Antibody substitutions against a DUF6809 family protein

One aspartate, set in an acidic stretch of helix, lies against the VH CDR3 loop of the starting antibody Fv. It belongs to the target, a DUF6809 family protein from Lachnospiraceae, whose sequence here may cover only one domain.

Target: MKKASKKKSILKGIIDFGMYNTLEERLRNSPEYKKSRKRVGKALKKLDDLGLSEEQMDVIDDVLTVCNENAAIYGRKAYIQGFKDAIAMILEVAE

Starting Fv: VH: EVQLVQSGAEVKKPGSSVKVSCKASGYTGDSYEIHWVRQAPGQGLEWIGYILMSTGTTKYAQKFQGRVTLTSDKSTSTAYMELSSLRSEDTAVYYCARFRQRLTALHVWGQGTTVTVSS VL: DIQMTQSPSSLSASVGDRVTITCRASEHVFDYVSWYQQKPGKVPKLLIYNADNLLEGVPSRFSGSGSGTDFTLTISSLQPEDVATYYCQHYYNNLMTFGQGTRLEIK

Modelled complex:
Amino acid sequence: MKKASKKKSILKGIIDFGMYNTLEERLRNSPEYKKSRKRVGKALKKLDDLGLSEEQMDVIDDVLTVCNENAAIYGRKAYIQGFKDAIAMILEVAE
Amino acid sequence: EVQLVQSGAEVKKPGSSVKVSCKASGYTGDSYEIHWVRQAPGQGLEWIGYILMSTGTTKYAQKFQGRVTLTSDKSTSTAYMELSSLRSEDTAVYYCARFRQRLTALHVWGQGTTVTVSS
Amino acid sequence: DIQMTQSPSSLSASVGDRVTITCRASEHVFDYVSWYQQKPGKVPKLLIYNADNLLEGVPSRFSGSGSGTDFTLTISSLQPEDVATYYCQHYYNNLMTFGQGTRLEIK
């Protein structure tokens, strides 16, 4: 039976739904994000044009992976903090 | 040279579990993702999920959520995929592949592991 | 989840023909699309990444194009060794999906 596990994961489910559905939809329709993605693509193409060795490209790939992981952690914490701030504001006003 | 070598073929009964290994060699560093992809006989490629070798962070396709577990052993540079509650439709070749962040694609592929689920 | 739909599901062409395979995403995937070749009995092999970049070592007769939702793989002059099944694949927001595949044969 998964009652306790399901109960504990409700908040995680709401946050995951927001991040992977609602935010994703807004990003698909964001001119700012589209422009940023084009700039990333241009930068990666310049990197490819350098003709680096496979070993050098492995190190760069490691850097990109770590940077992307760091950004993902930041985004999740920022989302959660915004959610907490909204709740705290509501609770303060309701007093 | 970068290589991914997978464990051998498995024959399993419905309801059981299978664990496939994928050993990486020739890599510089440990911040790489190993992705898992399967291919049923005569069918296309189906993404299962990934694991980041350095941290053990995982992500699973919705279809496999709750049935698949990806793990890693950094000391041996080996990734593992475990699929539980096997059914006949899980009969497939299971591949591991290295994701390259720069390419946003699966560059190096393992040789594949045939898993047959039959009563 | 994002769906990738390839067209056609199979085709036959003659050596020297120009072959075009298309892939449509159900939602905008920017340029995060790759193309793979899988020859009979072999593991998949990456051909094109980020929609239009040819991987080093892949013959120049292969090219890719598209962005957003519509993507195309083109073989400018079909060769006998190009008999294979071709897959498009998107990667976006740490999720990955393959198209259903296109089987290419020589007449």

All structures and effects described here are predictions from a model, with no experimental test behind them. Numbering is sequential along each chain. Antibody residues carry VH or VL, and unprefixed residues are the target's.

That aspartate is Asp61. VH faces it and its acidic neighbours, while VL covers the region around Arg28 and Arg37. Each candidate is built on the baseline, the best design so far, and compared with it.

The first candidate changes VH Arg100 to Tyr, VL Glu27 to Met and VL Asn93 to Leu. The arginine forms salt bridges with Glu54 and Asp58, the glutamate pairs with Arg28, and the asparagine grazes Glu24. The set is predicted to be tolerated, and the baseline stays. Those salt bridges vanish, but the new side chains pack on Asp61, Arg28 and Glu24 respectively, which may compensate.

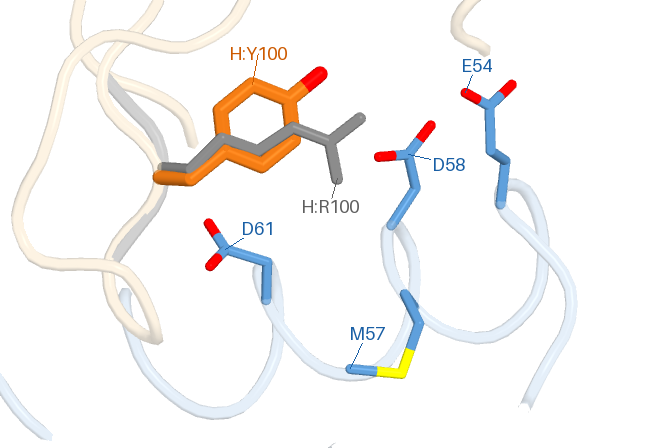
VH Arg100 to Tyr near Glu54, Asp58 and Asp61, with the old side chain gray, the new one orange and target residues blue. In every panel, a dashed line is a polar contact in that particular model; the text counts only contacts that most of the models share.

Next come VL Tyr32 to Leu and VL Tyr92 to Trp. The former tyrosine hydrogen-bonds to Arg37 and lies against it, and the latter rests on Glu24. Predicted affinity increases, and both substitutions enter the baseline. The leucine still packs on Arg37, while the tryptophan spreads across Glu24, Leu27, Arg28 and Tyr33 and hydrogen-bonds to Tyr33. Its larger ring plausibly buries more surface, although neither change is tested alone.

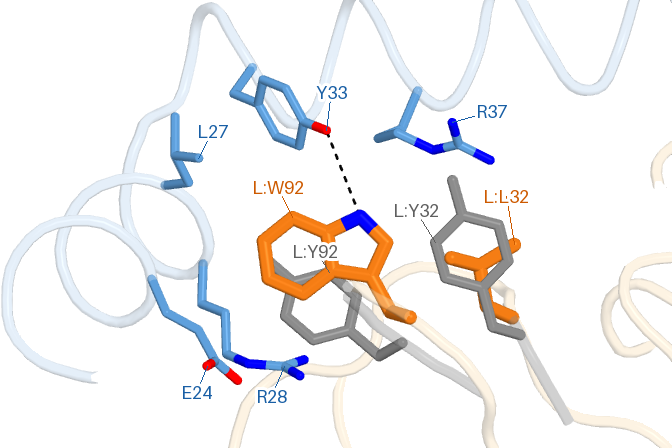
VL Tyr92 to Trp and VL Tyr32 to Leu, with Glu24, Leu27, Arg28, Tyr33 and Arg37.

VH Gln101 to Arg is paired with VL Asn93 to His. The glutamine packs on Leu64 and Thr65 and hydrogen-bonds to Asn68, while the asparagine skims Glu24. Predicted affinity is essentially unchanged, so neither is kept. The histidine gains a hydrogen bond to Glu24 and the arginine gives up the one to Asn68, perhaps an even trade.

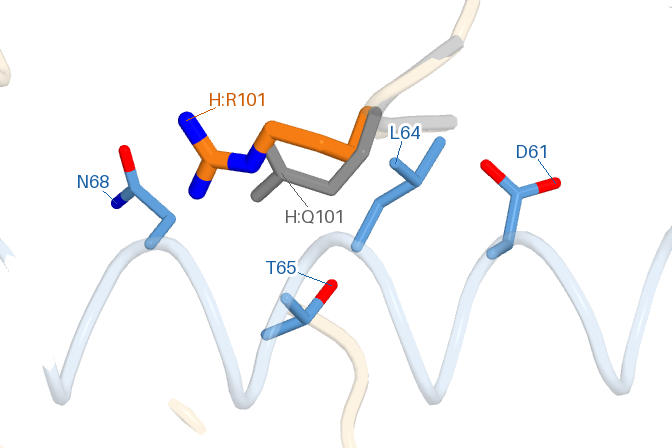
VH Gln101 to Arg beside Asp61, Leu64, Thr65 and Asn68.

Another candidate combines VH Ser31 to Ala, VL Leu32 back to Tyr and VL His90 to Ser. The original residues contact Asp62 and Thr65, pack on Arg37, and hydrogen-bond to Arg28, respectively. By the model, it is much less likely to bind. The tyrosine regains its hydrogen bond, but the short serine cannot reach Arg28, and VH Asp30 now sits near the like-charged Asp62. Either of these drawbacks could contribute.

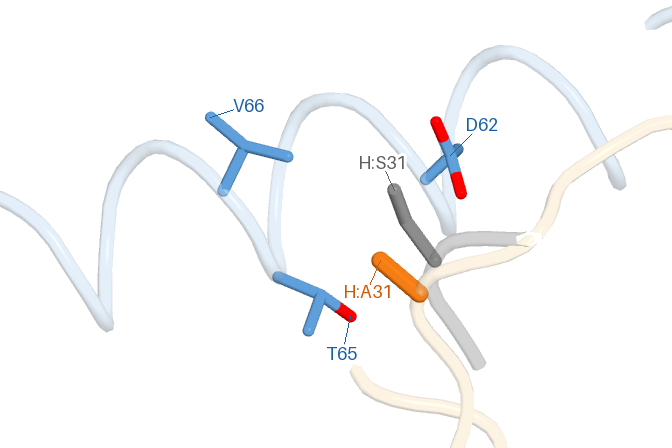
VH Ser31 to Ala beside Asp62, Thr65 and Val66.

VH Tyr27 to Gln, VH Thr57 to Arg and VL Glu27 to Trp follow. The tyrosine packs on Asp58 and hydrogen-bonds to Asp62, whereas the threonine only brushes Glu69 and the glutamate Arg28. The combination is predicted to be neutral and is not adopted. The glutamine loses touch with the target, a loss possibly balanced by the arginine pairing with Glu69 and the tryptophan covering Glu24, Glu25 and Arg28.

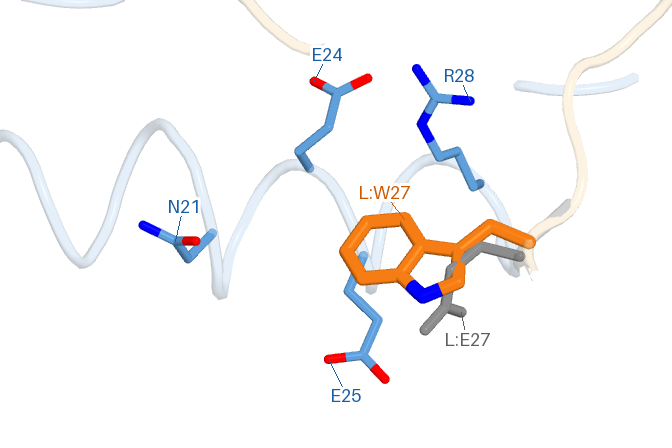
VL Glu27 to Trp with Asn21, Glu24, Glu25 and Arg28.

Within CDR3, one candidate changes VH Arg98 to Lys, VH Arg102 to Met and VH His107 to Lys. VH Arg98 pairs with Asp58, VH Arg102 bridges Asp48 and Asp61, and the histidine has no steady partner. Together they are predicted to strengthen binding, and all are carried forward. VH Lys98 hardly reaches Asp58, but VH Lys107 pairs with Glu54. The methionine settles against Leu44, Leu47, Asp48 and Met57, keeping the backbone hydrogen bond to Asp61. This largely hydrophobic patch amid the acids probably suits a flexible nonpolar side chain.

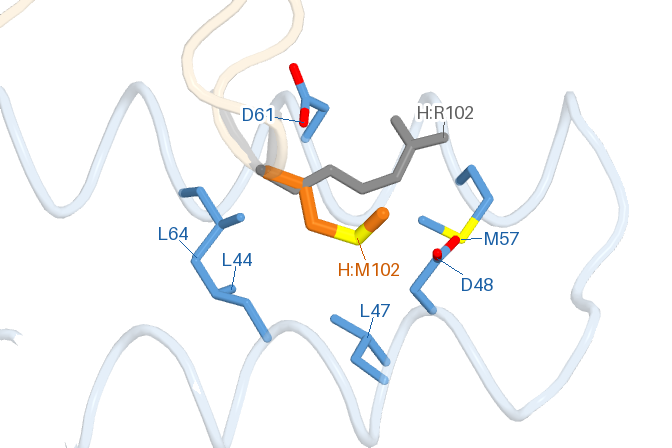
VH Arg102 to Met among Leu44, Leu47, Asp48, Met57, Asp61 and Leu64.

VH Phe99 to Trp comes with VL Leu32 to Asn and VL Tyr49 to Arg. The phenylalanine grazes Asp61, the leucine lies on Arg37, and the tyrosine hydrogen-bonds to Asp48. Predicted affinity decreases. The arginine forms a salt bridge with Asp48, but the asparagine scarcely meets Arg37, and VH Lys107 loses Glu54. The new charge pair apparently does not cover these losses.

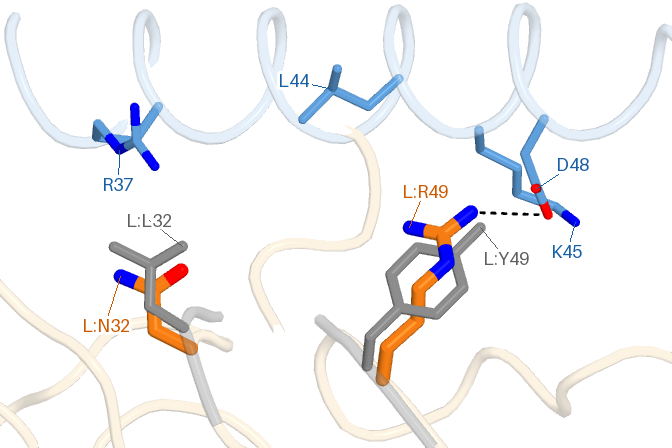
VL Tyr49 to Arg and VL Leu32 to Asn, with Arg37, Leu44, Lys45 and Asp48.

Two chemically conservative substitutions come next, VH Arg100 to Lys and VL Phe30 to Tyr. The arginine pairs with Glu54 and Asp58, and the phenylalanine nestles among Arg28, Tyr33, Lys34 and Arg37. They are predicted to be severely damaging. The lysine retains only Asp58. The tyrosine hydrogen-bonds to the Leu27 backbone but leaves Arg28 and Lys34, and VL Trp92 also loses Arg28. The added hydroxyl may disturb how these rings sit, though the lysine could share the blame.

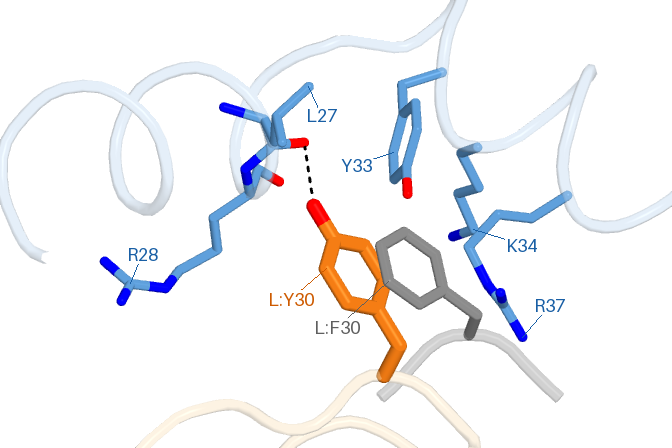
VL Phe30 to Tyr among Leu27, Arg28, Tyr33, Lys34 and Arg37.

VH Leu52 to Phe and VH Thr55 to Ala, both at residues that lightly touch Glu69, accompany VH Arg100 to Leu at the Glu54 and Asp58 salt bridges. Predicted affinity falls sharply. The phenylalanine packs on Thr65 and Glu69, while the leucine keeps only Asp61 and VL Trp92 slips off Leu27 and Arg28. Lost charge pairing may matter, but it is an incomplete explanation, since the earlier candidate with tyrosine here was tolerated.

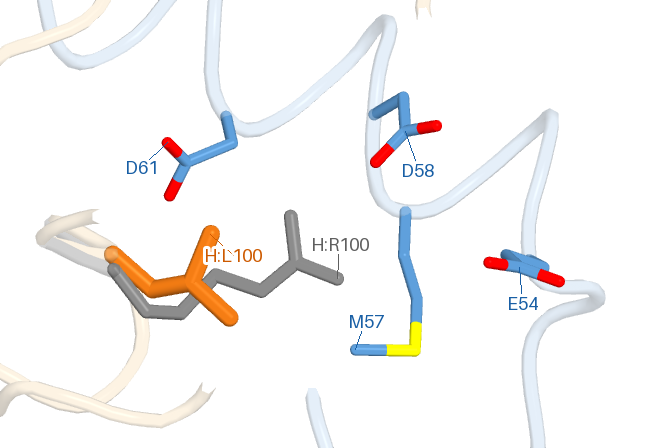
VH Arg100 to Leu near Glu54, Met57, Asp58 and Asp61.

The next candidate carries VH Tyr27 to Trp and VH Gln101 to Tyr. The original tyrosine contacts Asp58 and Asp62, and the glutamine touches Asp61, Leu64, Thr65 and Asn68. The pair is predicted to weaken binding. The tryptophan adds packing on Val59 but lacks the hydrogen bond to Asp62, and the new tyrosine leaves Thr65. Similar losses were tolerated earlier, so the contacts offer no clear explanation.

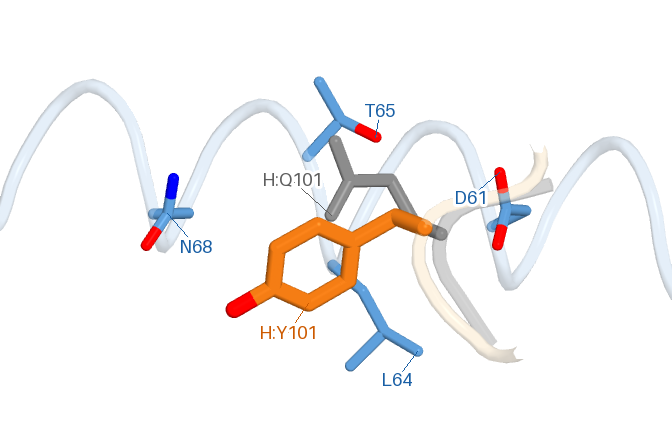
VH Gln101 to Tyr beside Asp61, Leu64, Thr65 and Asn68.

VH Leu52 to Thr and VH Phe99 to Asp alter residues that only brush the target, while VL Tyr49 to Trp replaces a hydrogen-bond partner of Asp48. The changes are predicted to be tolerated, leaving the baseline as it is. The threonine remains peripheral and the aspartate makes no stable contact. The tryptophan packs on Leu44 and Asp48, perhaps making up for the missing bond.

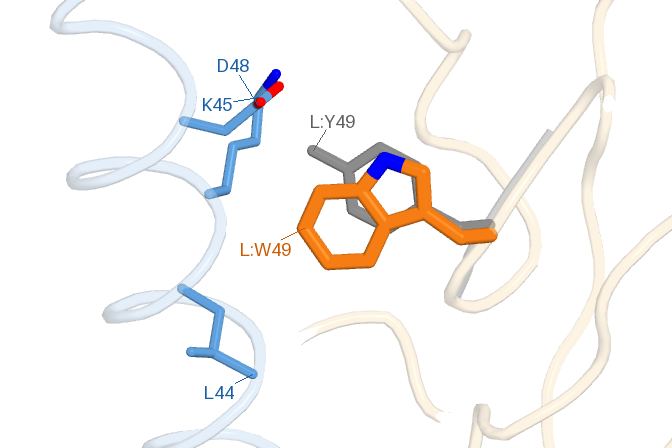
VL Tyr49 to Trp with Leu44, Lys45 and Asp48.

VH Thr57 to Arg, at a position with no steady contact, is now joined by two reversions, VH Met102 to Arg and VL Trp92 to Tyr. The methionine occupies the Leu47 patch, and the tryptophan spans Glu24 to Tyr33. This candidate is less likely to bind, by the model. The arginines pair with Glu69 and Asp48, but contact with Leu47 goes, and the tyrosine reaches only Glu24. Packing seems more valuable here than the added salt bridges.

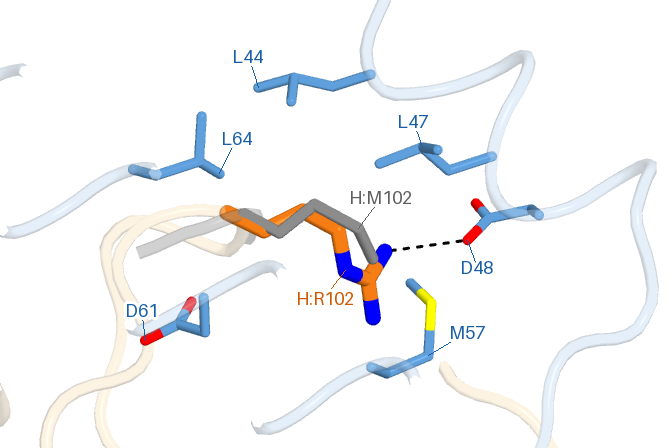
VH Met102 to Arg among Leu44, Leu47, Asp48, Met57, Asp61 and Leu64.

The same reversions, VH Met102 to Arg and VL Trp92 to Tyr, are then combined with VL Phe30 to Tyr, at the ring lying between Arg28 and Arg37. Predicted affinity decreases. The reversions shed the same packing as before, and VL Tyr30 loses Lys34. The repeat supports the methionine and tryptophan as a pair, without separating their contributions.

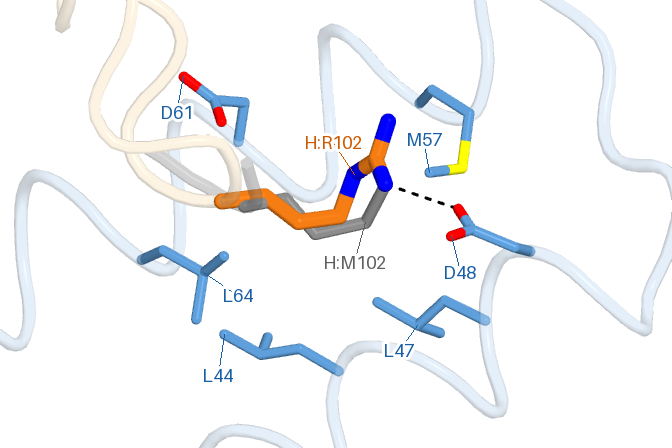
VH Met102 to Arg with Leu44, Leu47, Asp48 and Met57, plus Asp61 and Leu64.

VL Phe30 to Trp enlarges that same ring, and VL Asn50 to Ser shortens a residue that grazes Gly41. The result is predicted to be damaging. The serine loses touch, whereas the tryptophan keeps the phenylalanine's partners and adds Leu27. Nearby, VL Ile2 leaves Arg28 and VL His28 leaves Lys34, so the extra bulk may displace its neighbours.

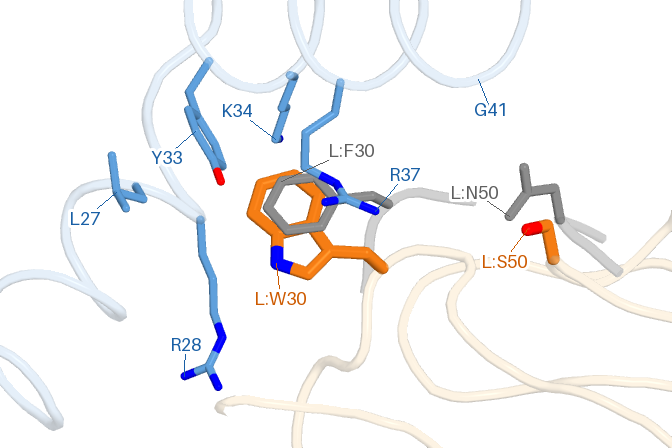
VL Phe30 to Trp and VL Asn50 to Ser, with Leu27, Arg28, Tyr33, Lys34, Arg37 and Gly41.

In VL Asp31 to Gly and VL Leu32 to Gln, the outgoing residues skim Lys38 and pack on Arg37, respectively. These substitutions are predicted to weaken binding. The glycine has no lasting contact and the glutamine hardly meets Arg37. Leucine may better suit the hydrocarbon stem of that arginine, and glycine may also loosen the loop.

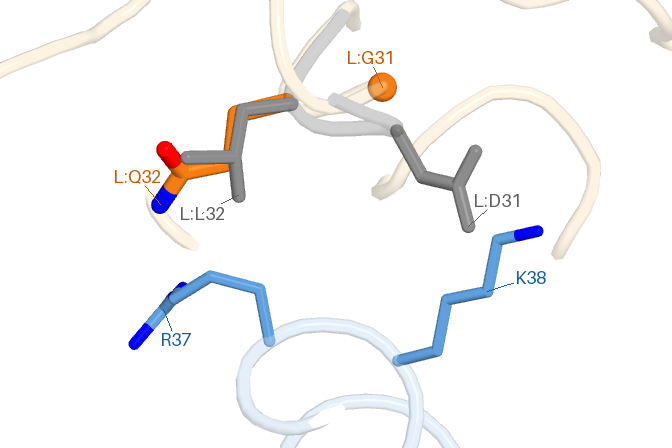
VL Leu32 to Gln and VL Asp31 to Gly near Arg37 and Lys38.

VL Phe30 to Pro and VL Leu32 to Val replace residues that both lie against Arg37, the phenylalanine also covering Arg28, Tyr33 and Lys34. Predicted affinity drops steeply. Neither smaller residue holds a contact, which probably leaves this face of the target poorly covered.

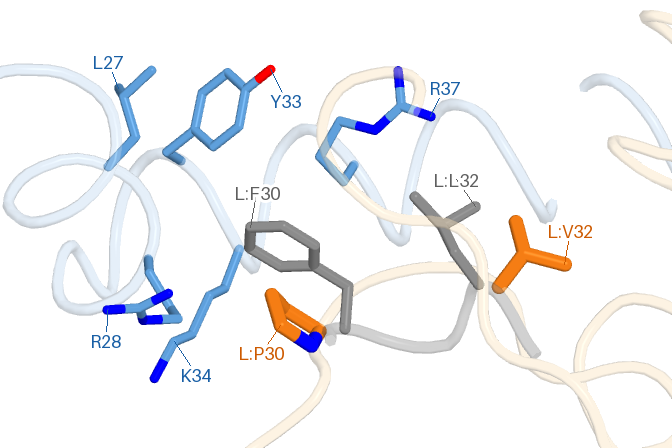
VL Phe30 to Pro and VL Leu32 to Val, with Leu27, Arg28, Tyr33, Lys34 and Arg37.

VH Thr55 to Asp, VL Leu32 to Glu and VL Asn50 to Gln change residues that brush Glu69, pack on Arg37 and graze Gly41, respectively. The set is predicted to be strongly damaging. The aspartate makes no firm contact and the glutamine stays marginal. The glutamate forms a salt bridge with Arg37, but VL Phe30 loses that arginine and VL Trp92 loses Leu27. Charge pairing again looks like a poor exchange for packing.

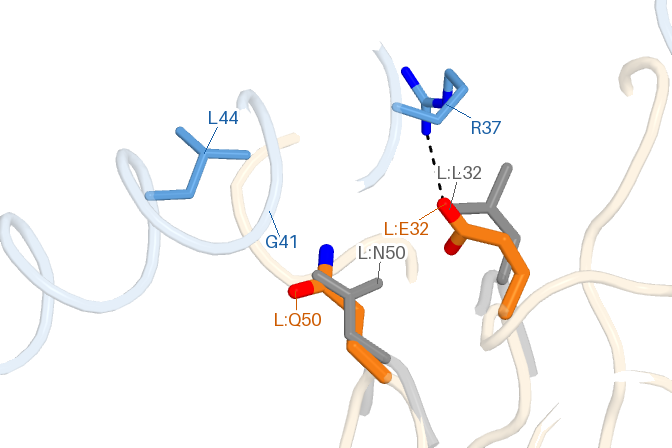
VL Leu32 to Glu and VL Asn50 to Gln, with Arg37, Gly41 and Leu44.

Another candidate brings together VH Gly29 to Ser, VH Glu33 to Tyr and VH Leu103 to Tyr. The glycine just touches Asp62, and the others have no steady contact. The combination is predicted to be advantageous and becomes the baseline. The serine hydrogen-bonds to Asp62, VH Tyr33 packs on Thr65 and bonds to Glu69, and VH Tyr103 both packs on and bonds to Asp48. Hydroxyls suit these carboxylates, and removing a negative charge near an acidic helix may also help.

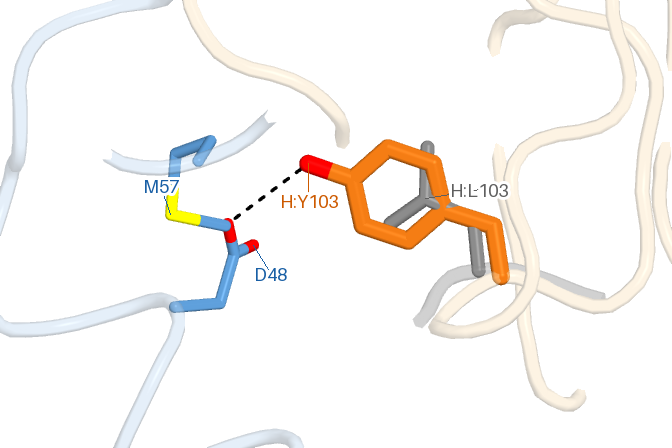
VH Leu103 to Tyr near Asp48 and Met57.

This is the best design overall, with a confidently modelled interface and a predicted affinity far above that of the start. It carries VH Ser29, Tyr33, Lys98, Met102, Tyr103 and Lys107, together with VL Leu32 and Trp92.

Final Fv: VH: EVQLVQSGAEVKKPGSSVKVSCKASGYTSDSYYIHWVRQAPGQGLEWIGYILMSTGTTKYAQKFQGRVTLTSDKSTSTAYMELSSLRSEDTAVYYCAKFRQMYTALKVWGQGTTVTVSS VL: DIQMTQSPSSLSASVGDRVTITCRASEHVFDLVSWYQQKPGKVPKLLIYNADNLLEGVPSRFSGSGSGTDFTLTISSLQPEDVATYYCQHYWNNLMTFGQGTRLEIK

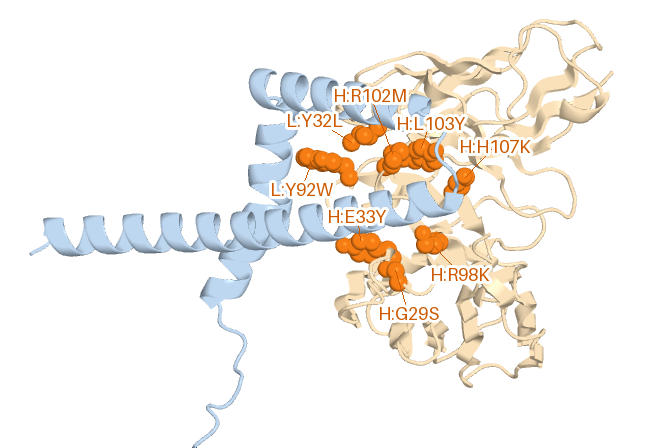
The final complex, with the target pale blue, the Fv pale orange and side chains that differ from the start as orange spheres.

On the VL side, the predictions favor close packing over Leu27, Arg28, Tyr33 and Arg37, supplied by VL Phe30, VL Leu32 and VL Trp92. On the VH side, they favor a flexible nonpolar VH Met102 against Leu44, Leu47 and Met57, with backbone hydrogen bonds from VH positions 101 and 102 to Asp61. The surrounding acids are met by positive charges at VH Arg100 and VH Lys107, and by hydroxyls at VH positions 27, 29, 33 and 103.

The predictions argue against shrinking, enlarging or hydroxylating VL Phe30, against polar or shorter replacements for VL Leu32, and against lysine or leucine at VH position 100. Above all, they discourage giving up good packing on these patches to gain a salt bridge. Because the substitutions come in groups, these preferences are inferences from combinations.